Antibody Fv design against a single-stranded DNA-binding protein

The target was a single-stranded DNA-binding protein from a Bdellovibrionales bacterium.

Target sequence: MQNAISLEADNQVRIQGKISRKIPLKYTPTGLPIAELVVAAPQTFLGRDSMGHFEVVLSGELAESVATFRIGNRVEIDGTLWTRSFKDRKGNKVQETKIIAKAIIGDKK

Starting Fv, with VH and VL each numbered sequentially: VH: QVQLQQSAAELARPGASVKMSCKASGYTFTSALMHWIKQRPGQGLEWIGYINPYNDDTEYNQKFRDKTTLTADKSSSTAYMQLSSLTSEDSAVYYCARVDLLLRIFEYWGQGTLVTVSA VL: QAVVTQESALTTSPGETVTLTCRSSTGAVGELIEANWVQEKPDHLFTGLIGGTTNRAPGVPARFSGSLIGDKAALTITGAQTEDEAIYFCALADMFDLVFGGGTKLTVL

In silico complex, binder last:
Amino acid sequence: MQNAISLEADNQVRIQGKISRKIPLKYTPTGLPIAELVVAAPQTFLGRDSMGHFEVVLSGELAESVATFRIGNRVEIDGTLWTRSFKDRKGNKVQETKIIAKAIIGDKK
Amino acid sequence: QVQLQQSAAELARPGASVKMSCKASGYTFTSALMHWIKQRPGQGLEWIGYINPYNDDTEYNQKFRDKTTLTADKSSSTAYMQLSSLTSEDSAVYYCARVDLLLRIFEYWGQGTLVTVSA
Amino acid sequence: QAVVTQESALTTSPGETVTLTCRSSTGAVGELIEANWVQEKPDHLFTGLIGGTTNRAPGVPARFSGSLIGDKAALTITGAQTEDEAIYFCALADMFDLVFGGGTKLTVL
């Protein structure tokens, strides 16, 4: 019998790219600010290059800090992967994966 | 001192509607969100939704969207919740609770309004 | 829909440190999922203790603190008092939903 593998929290993402979409600021039911960005970043799989479009979510002061960021701005993001599942209006199961930002550095020019 | 005074217990028949109130005092009524919470014996607490009395914006738990209507009257510092198309599943104690937007805390709660729906 | 899980009961003694935990079935407590802790005493007397996971309400004794332990929210009572015997509810809020846990009955003997 193999040893049991303990699951440790080791979930880290670092990307850099350009903002390709910005969603207006929202709030949780208790008032936490939430900002969402889509970041276009290069990726390679099996020798093929493409642009990935990554959903990034920011909360609290970090969400407020990106209020002046614009589409096309270059950003560097540290964060973690986050997923959820739900059923859409048609009853289809949908799974979302997003990056929760812990830090963001942007070129506003 | 903050107080939330809720209206008296309601006894209703299936299919009817009830409207309960939550009168706020001791703070600026429009400066905080007013939330509503349902408690059934053995079922725990369920979040219903909130109203922002400043601009009358509301958000509802999807489960309660077709069941409830939240309103507020700034002149009397009173929030209201109406439950429609009552069934036995609606028998519960209903609380109002103030959420402070700076700290995001359910700090103050009303004493609860008991709704009993009997066939 | 999320399920929020708390210990059903815990027993402690006056002066001891006790920690209550709160977990979401849908994601880690942290940047996008924040906790509220609410105390219920006999005859449906509800008082908010903690919001935004770590923010203590004005007038709440300093022995109450909110924190994260791994993926869970935690309420720690440092130096429990006999009057702390109560039911403690956790509520977890995310972008669109707020869900209460089943509550933890704390006995102080």

All structures and binding effects described here were inferred by computation, not observed in experiments.

1. The first variant carried VL E31H in CDR-L1. The original glutamate lay against target I100 and formed a hydrogen bond to target S59 through its own backbone. Predicted binding was essentially unchanged, and the starting design remained the current lead. Histidine kept the bond to S59 but no longer reached I100. A backbone hydrogen bond can survive a change of side chain, and the result suggested that neither the negative charge nor the contact with I100 mattered much at this position.

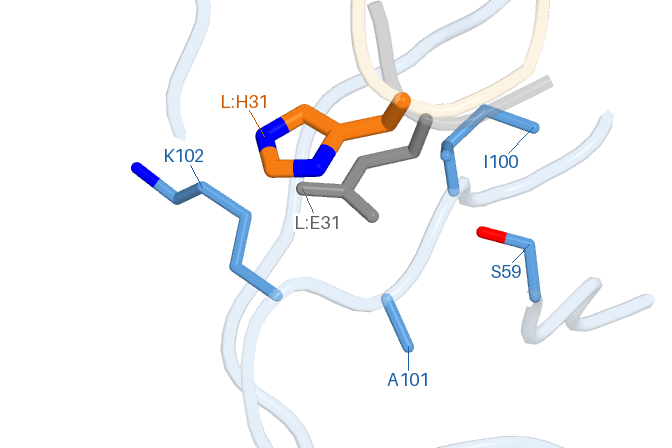
VL E31H near target S59, I100, A101 and K102, with the old side chain in gray, the new one in orange and target residues in blue. These views use one predicted model apiece and draw its polar contacts as dashes; a bond that most other predictions lack is treated as absent in the text.

2. VH V99N/VL L32F changed two aliphatic residues. VH V99, in CDR-H3, rested on the target loop residue T30, while VL L32, in CDR-L1, met the strand residues V57 and I100 of the target. This variant was a poorer predicted binder than the current lead and was dropped. The model could not place it reliably, so there were no new contacts to interpret. Asparagine may have been too polar for the valine's site, or phenylalanine too bulky for the leucine's, but the two effects could not be separated.

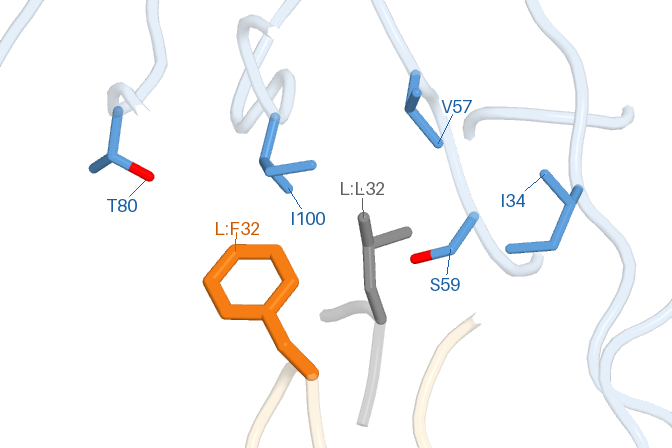
VL L32F with target I34, V57, S59, T80 and I100.

3. VL E34P/D94G removed two acidic side chains. VL E34, in CDR-L1, lay against target L32, and VL D94, in CDR-L3, only grazed target T28 and P29. The pair was computed to be unfavorable, and the current lead stayed. The binding geometry became uncertain. Proline restricts the backbone and lacks an amide hydrogen, whereas glycine adds flexibility, so either mutation could have disturbed the shape of its loop.

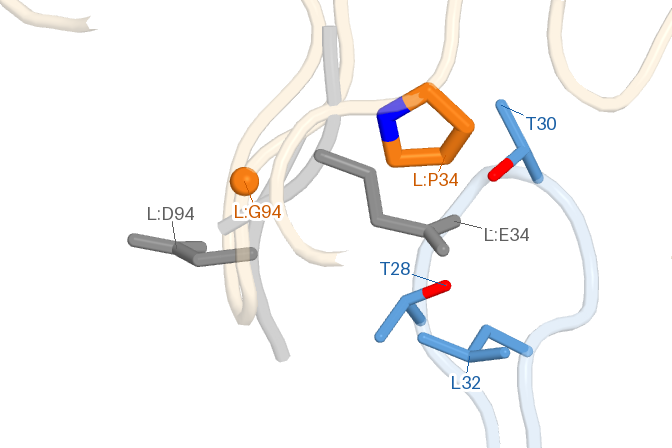
VL E34P/D94G with target T28, T30 and L32.

4. The next variant was VH F106M/VL D94E. The phenylalanine in CDR-H3 packed against target T30, and the aspartate had only its marginal contact with target T28 and P29. Predicted binding was stronger, and this variant became the current lead. Neither new side chain did much directly: VH M106 had no consistent contact with the target, and VL E94 just brushed target W82. Elsewhere, VH Y50 gained a hydrogen bond to the backbone of target Y27, and VH E59 packed against target K26 and formed a salt bridge with it. VL E31 lost its bond to target S59, and VL M95 left target I34. The benefit may have come from a small shift of the Fv that engaged CDR-H2 better, although neither mutation could be credited alone.

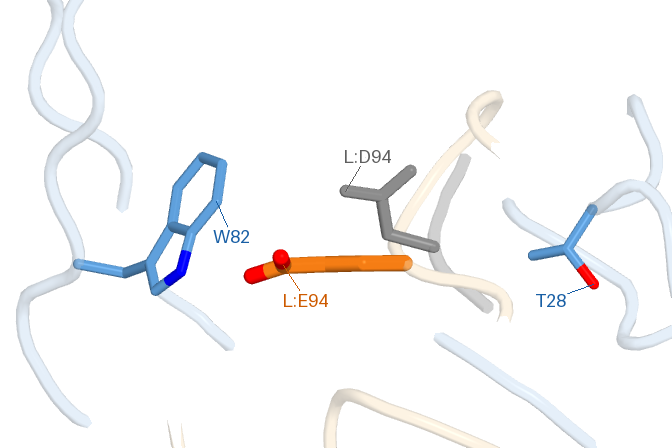
VL D94E with target T28 and W82.

5. VL L98F put an aromatic ring in place of a CDR-L3 leucine that packed against target P29. By the model, the variant was much less likely to bind, and it was not kept. No dependable arrangement of the complex emerged. Target P29 was also surrounded by VH H35, W47 and Y50, so this pocket between the two chains probably had little room for a larger, more rigid side chain.

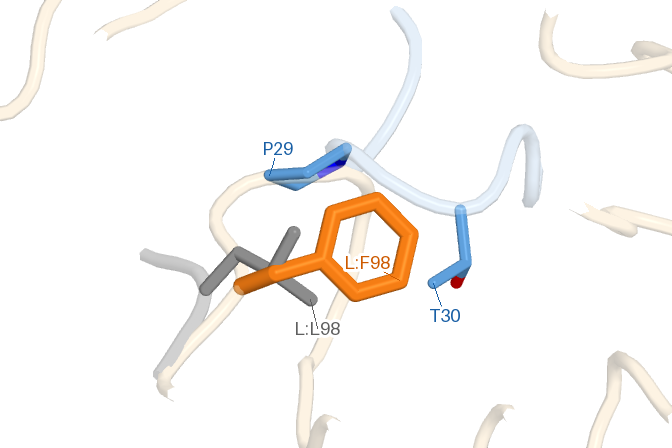
VL L98F, overlaid on the pose of the current lead, with target P29 and T30.

6. VH L101Y/R104F introduced two aromatic residues into CDR-H3. The leucine had touched target Y27 and G31, and the arginine had lain along target T30, G31 and L32. The result was a far poorer predicted binder, leaving the current lead in place. The model found no trustworthy pose. Because glycine has no side chain, residues that cover target G31 come close to the backbone, and rigid rings may have fitted that surface badly. The loss of the arginine's charge was another possible cause.

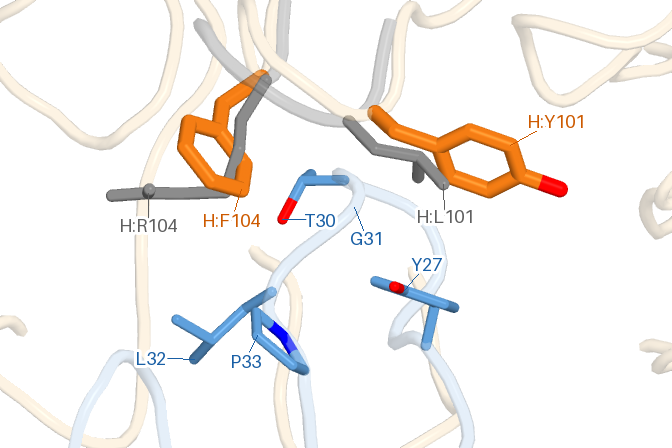
VH L101Y/R104F with target Y27, T30, G31, L32 and P33.

7. VL M95Y altered a CDR-L3 methionine that, in the current lead, rested on target V57 and W82. The mutation was computed to be favorable and was carried forward. Tyrosine kept those contacts, added packing against target E36 and R84, and hydrogen-bonded to target E36 and K98. In the framework, VH R65 also came into contact with target R89. This patch of the target's strands combines hydrophobic and charged side chains. Tyrosine probably suited it because the ring could cover the nonpolar part while the hydroxyl, which can both donate and accept hydrogen bonds, engaged the charged groups.

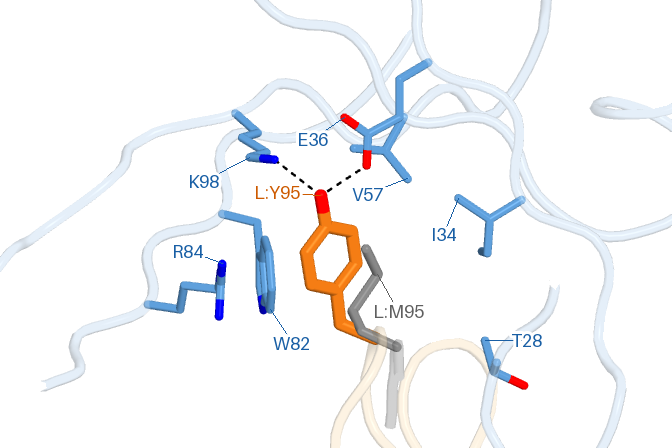
VL M95Y with target T28, I34, E36, V57, W82, R84 and K98.

8. VL Y95W then replaced that tyrosine, with its bonds to target E36 and K98 and its packing on target E36, V57, W82 and R84. Predicted binding was weaker, so tyrosine stayed. Tryptophan packed against target V57, W82 and K98, but the hydrogen bonds and the contacts with E36 and R84 disappeared, as did the contact between VH R65 and target R89. A larger aromatic surface apparently could not make up for a well-placed hydroxyl.

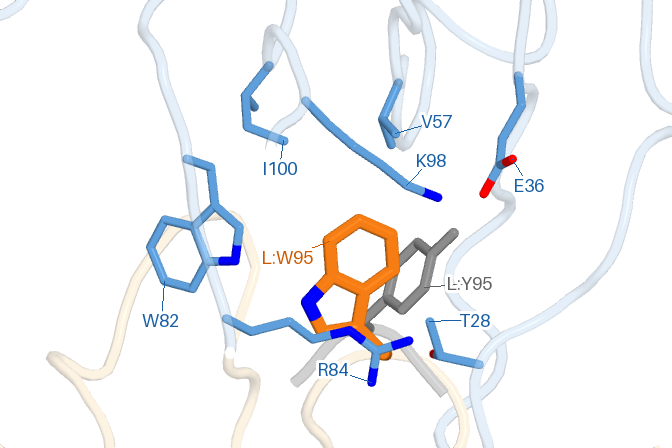
VL Y95W with target T28, E36, V57, W82, R84, K98 and I100.

9. In VH T58G/VL N36R, the CDR-H2 threonine had formed a backbone hydrogen bond to target K26, and the CDR-L1 asparagine had scarcely reached target T30. The combination was computed to be strongly unfavorable and was discarded. VH G58 made no lasting contact. VL R36 did pack against target T30, and VL E34 gained a hydrogen bond to the same residue. However, VH V99 lost target T30, VL L32 lost target I100, and VL E34 lost target L32. The long arginine may have displaced the target loop, or glycine may have loosened CDR-H2. In either case, the new contacts did not compensate.

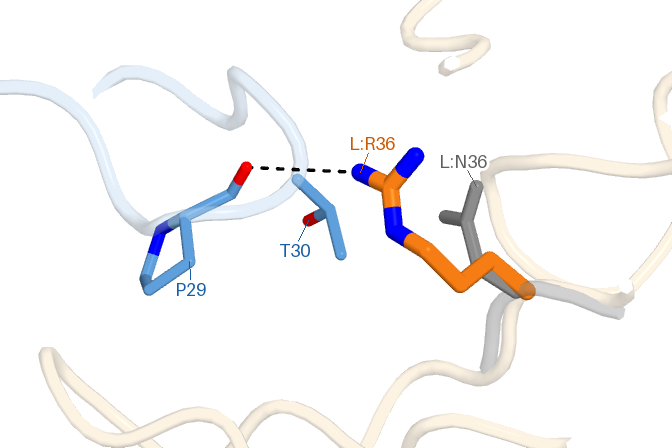
VL N36R with target P29 and T30.

10. VL L32F/A93Y enlarged a leucine that touched target I100 and a CDR-L3 alanine that touched target T30. Predicted binding was much weaker, and the current lead was retained. The complex could not be modelled with confidence. Tyrosine needs far more room than alanine and may have crowded T30. VL L32F had now appeared in two unfavorable variants, but always with another mutation, so its own effect remained unknown.

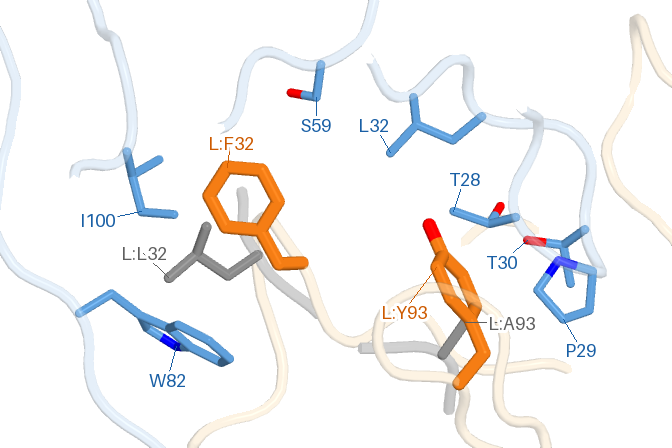
VL L32F/A93Y with target T28, P29, T30, L32, S59, W82 and I100.

11. VH R104Y was a single mutation of the CDR-H3 arginine lying along target T30, G31 and L32. The model rated this variant much less likely to bind, so arginine was kept. Tyrosine still covered target G31 and L32, exchanging T30 for P33, and VH L33 gained a contact with target Y27. These modest changes did not explain so large a penalty. The flexibility or charge of arginine may have mattered, although it had no salt bridge to the target.

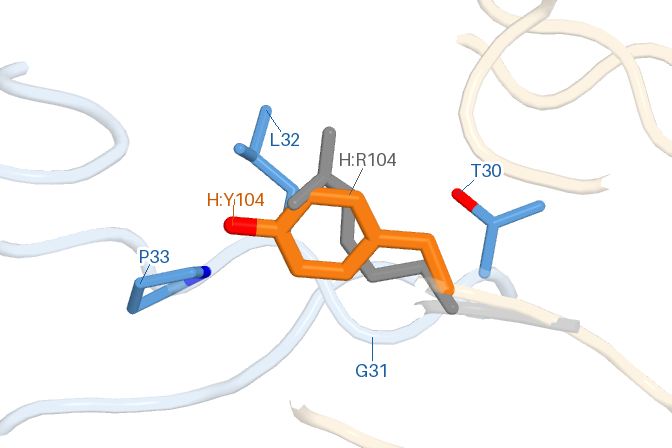
VH R104Y with target T30, G31, L32 and P33.

12. VH H35N changed a CDR-H1 histidine that packed against target P29 and hydrogen-bonded to its backbone. This was a better predicted binder and became the current lead. Asparagine preserved the hydrogen bond while giving up the packing. VH L33 now met target Y27 and VL L98 reached target T30, whereas VH R104 lost its contact with T30. An amide can donate a hydrogen bond as an imidazole does but takes less space, which may have let the target loop settle more comfortably between the chains.

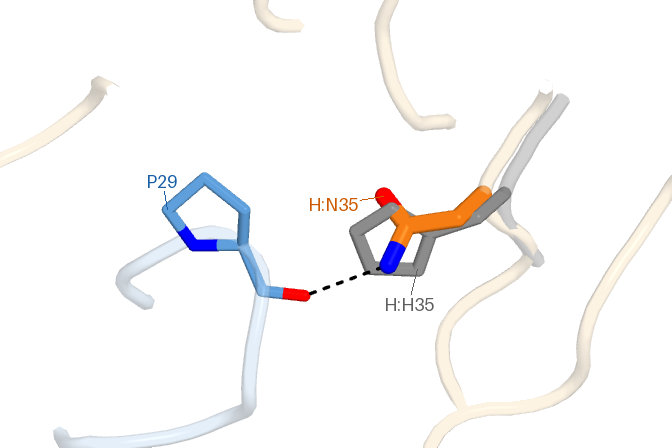
VH H35N with target P29.

13. VH R104P/VL D97R replaced the arginine that covered target G31 and L32, along with a CDR-L3 aspartate at the fringe of target P29 and R84. Predicted binding was far weaker, and neither mutation was adopted. Proline touched only target G31, and VL R97 merely skimmed target P29. VL N36 gained packing on target T30, but VH Y50 lost its packing on target Y27, VH L101 left target G31, and VL E94 lost a hydrogen bond that it made to target W82 in the current lead. Proline may have reshaped CDR-H3, and the charge reversal near target R84 may have added repulsion.

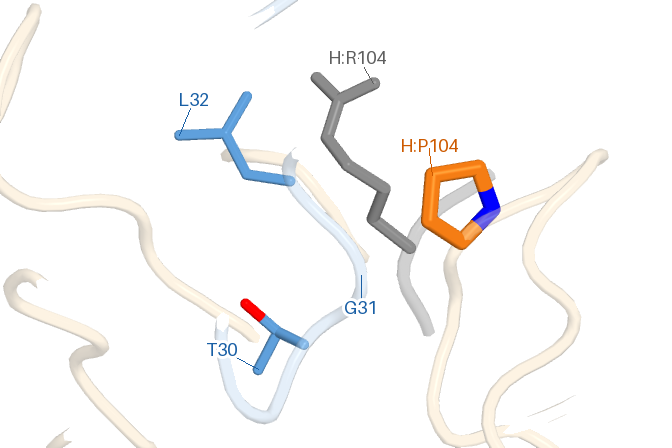
VH R104P with target T30, G31 and L32.

14. VH M106F/VL Y95M restored two starting residues. VH M106 had been in only slight contact with target T30, while VL Y95 bonded to target E36 and K98 and packed on target E36, V57, W82 and R84. By the model, the reverted variant was less likely to bind, and the current lead stood. VH F106 and R104 regained target T30 as VL L98 lost it. VL M95 packed against target I34, V57 and W82 but formed no hydrogen bonds. Losing the tyrosine's polar contacts was a plausible cause, in line with variants 7 and 8, and the effect of VH position 106 remained unresolved.

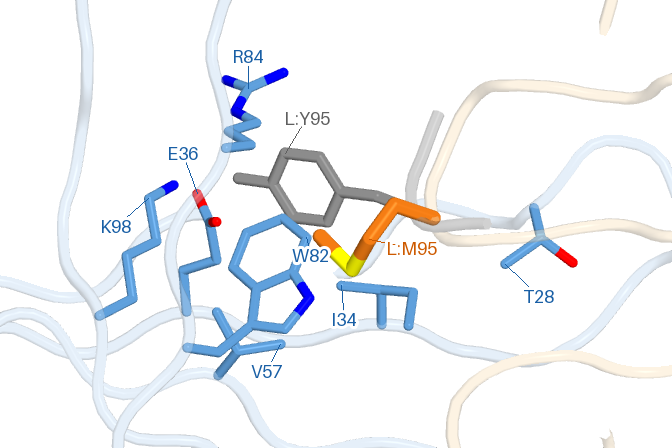
VL Y95M with target T28, I34, E36, V57, W82, R84 and K98.

15. VL Y95G removed the side chain that spanned target E36, V57, W82, R84 and K98. The mutation was computed to be unfavorable and was not retained. Glycine made only glancing contact with target T28 and P29. Other interactions went as well: the backbone bond from VH T58 to target K26, the packing of VL L32 on target I100, and the bond from VL E94 to target W82. The tyrosine may therefore have helped to position the whole Fv in addition to making its own contacts.

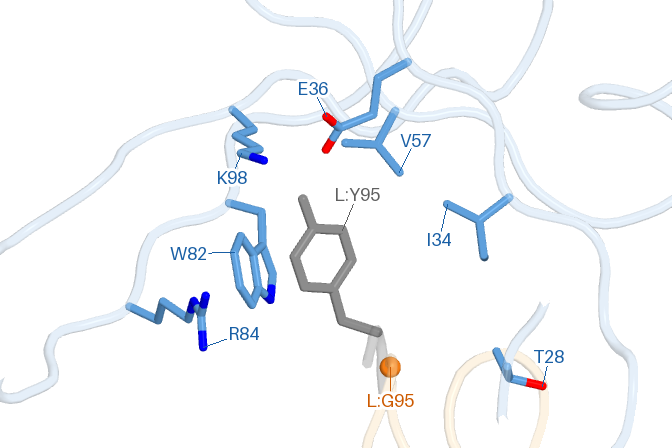
VL Y95G with target T28, I34, E36, V57, W82, R84 and K98.

The best design overall was variant 12, which carried VH H35N/F106M and VL D94E/M95Y. It was a far better predicted binder than the starting Fv, and its interface was modelled with confidence.

Final sequence: VH: QVQLQQSAAELARPGASVKMSCKASGYTFTSALMNWIKQRPGQGLEWIGYINPYNDDTEYNQKFRDKTTLTADKSSSTAYMQLSSLTSEDSAVYYCARVDLLLRIMEYWGQGTLVTVSA VL: QAVVTQESALTTSPGETVTLTCRSSTGAVGELIEANWVQEKPDHLFTGLIGGTTNRAPGVPARFSGSLIGDKAALTITGAQTEDEAIYFCALAEYFDLVFGGGTKLTVL

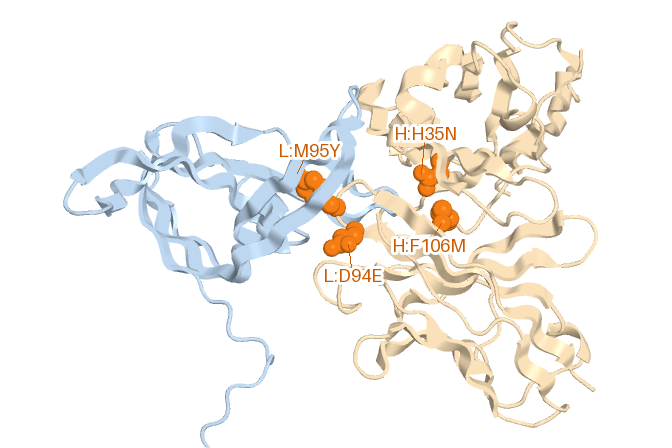
The whole final complex, with the target in pale blue, the Fv in pale orange and side chains that differ from the start as orange spheres.

For this target, the predictions favored a close, uncrowded fit around the P29 and T30 loop. VH W47, VH Y50 and VL L98 enclosed P29, and a compact hydrogen-bond donor, VH N35, engaged its backbone. Small or aliphatic side chains at VH V99, VL A93 and VL L98 met T30, while VH L101 and R104 covered G31. On the target's strands, the clearest preference was for tyrosine at VL 95, packing on V57 and W82 and bonding to E36 and K98. Methionine, tryptophan and glycine all did less well there.

The favored design also had supporting contacts that were never tested singly. VH Y50 and T58 hydrogen-bonded to target Y27 and K26, VL F96 packed along the same stretch, and VL E94 bonded to target W82. The acidic VH E59 and D66 paired with target K26 and R89, respectively.

The predictions argued against phenylalanine at VL 98 and against replacing VH R104, most directly with tyrosine. They also disfavored variants with added bulk at VL 32, 36 or 93 or VH 101, or with new prolines or glycines in the binding loops, although most of that evidence came from paired mutations.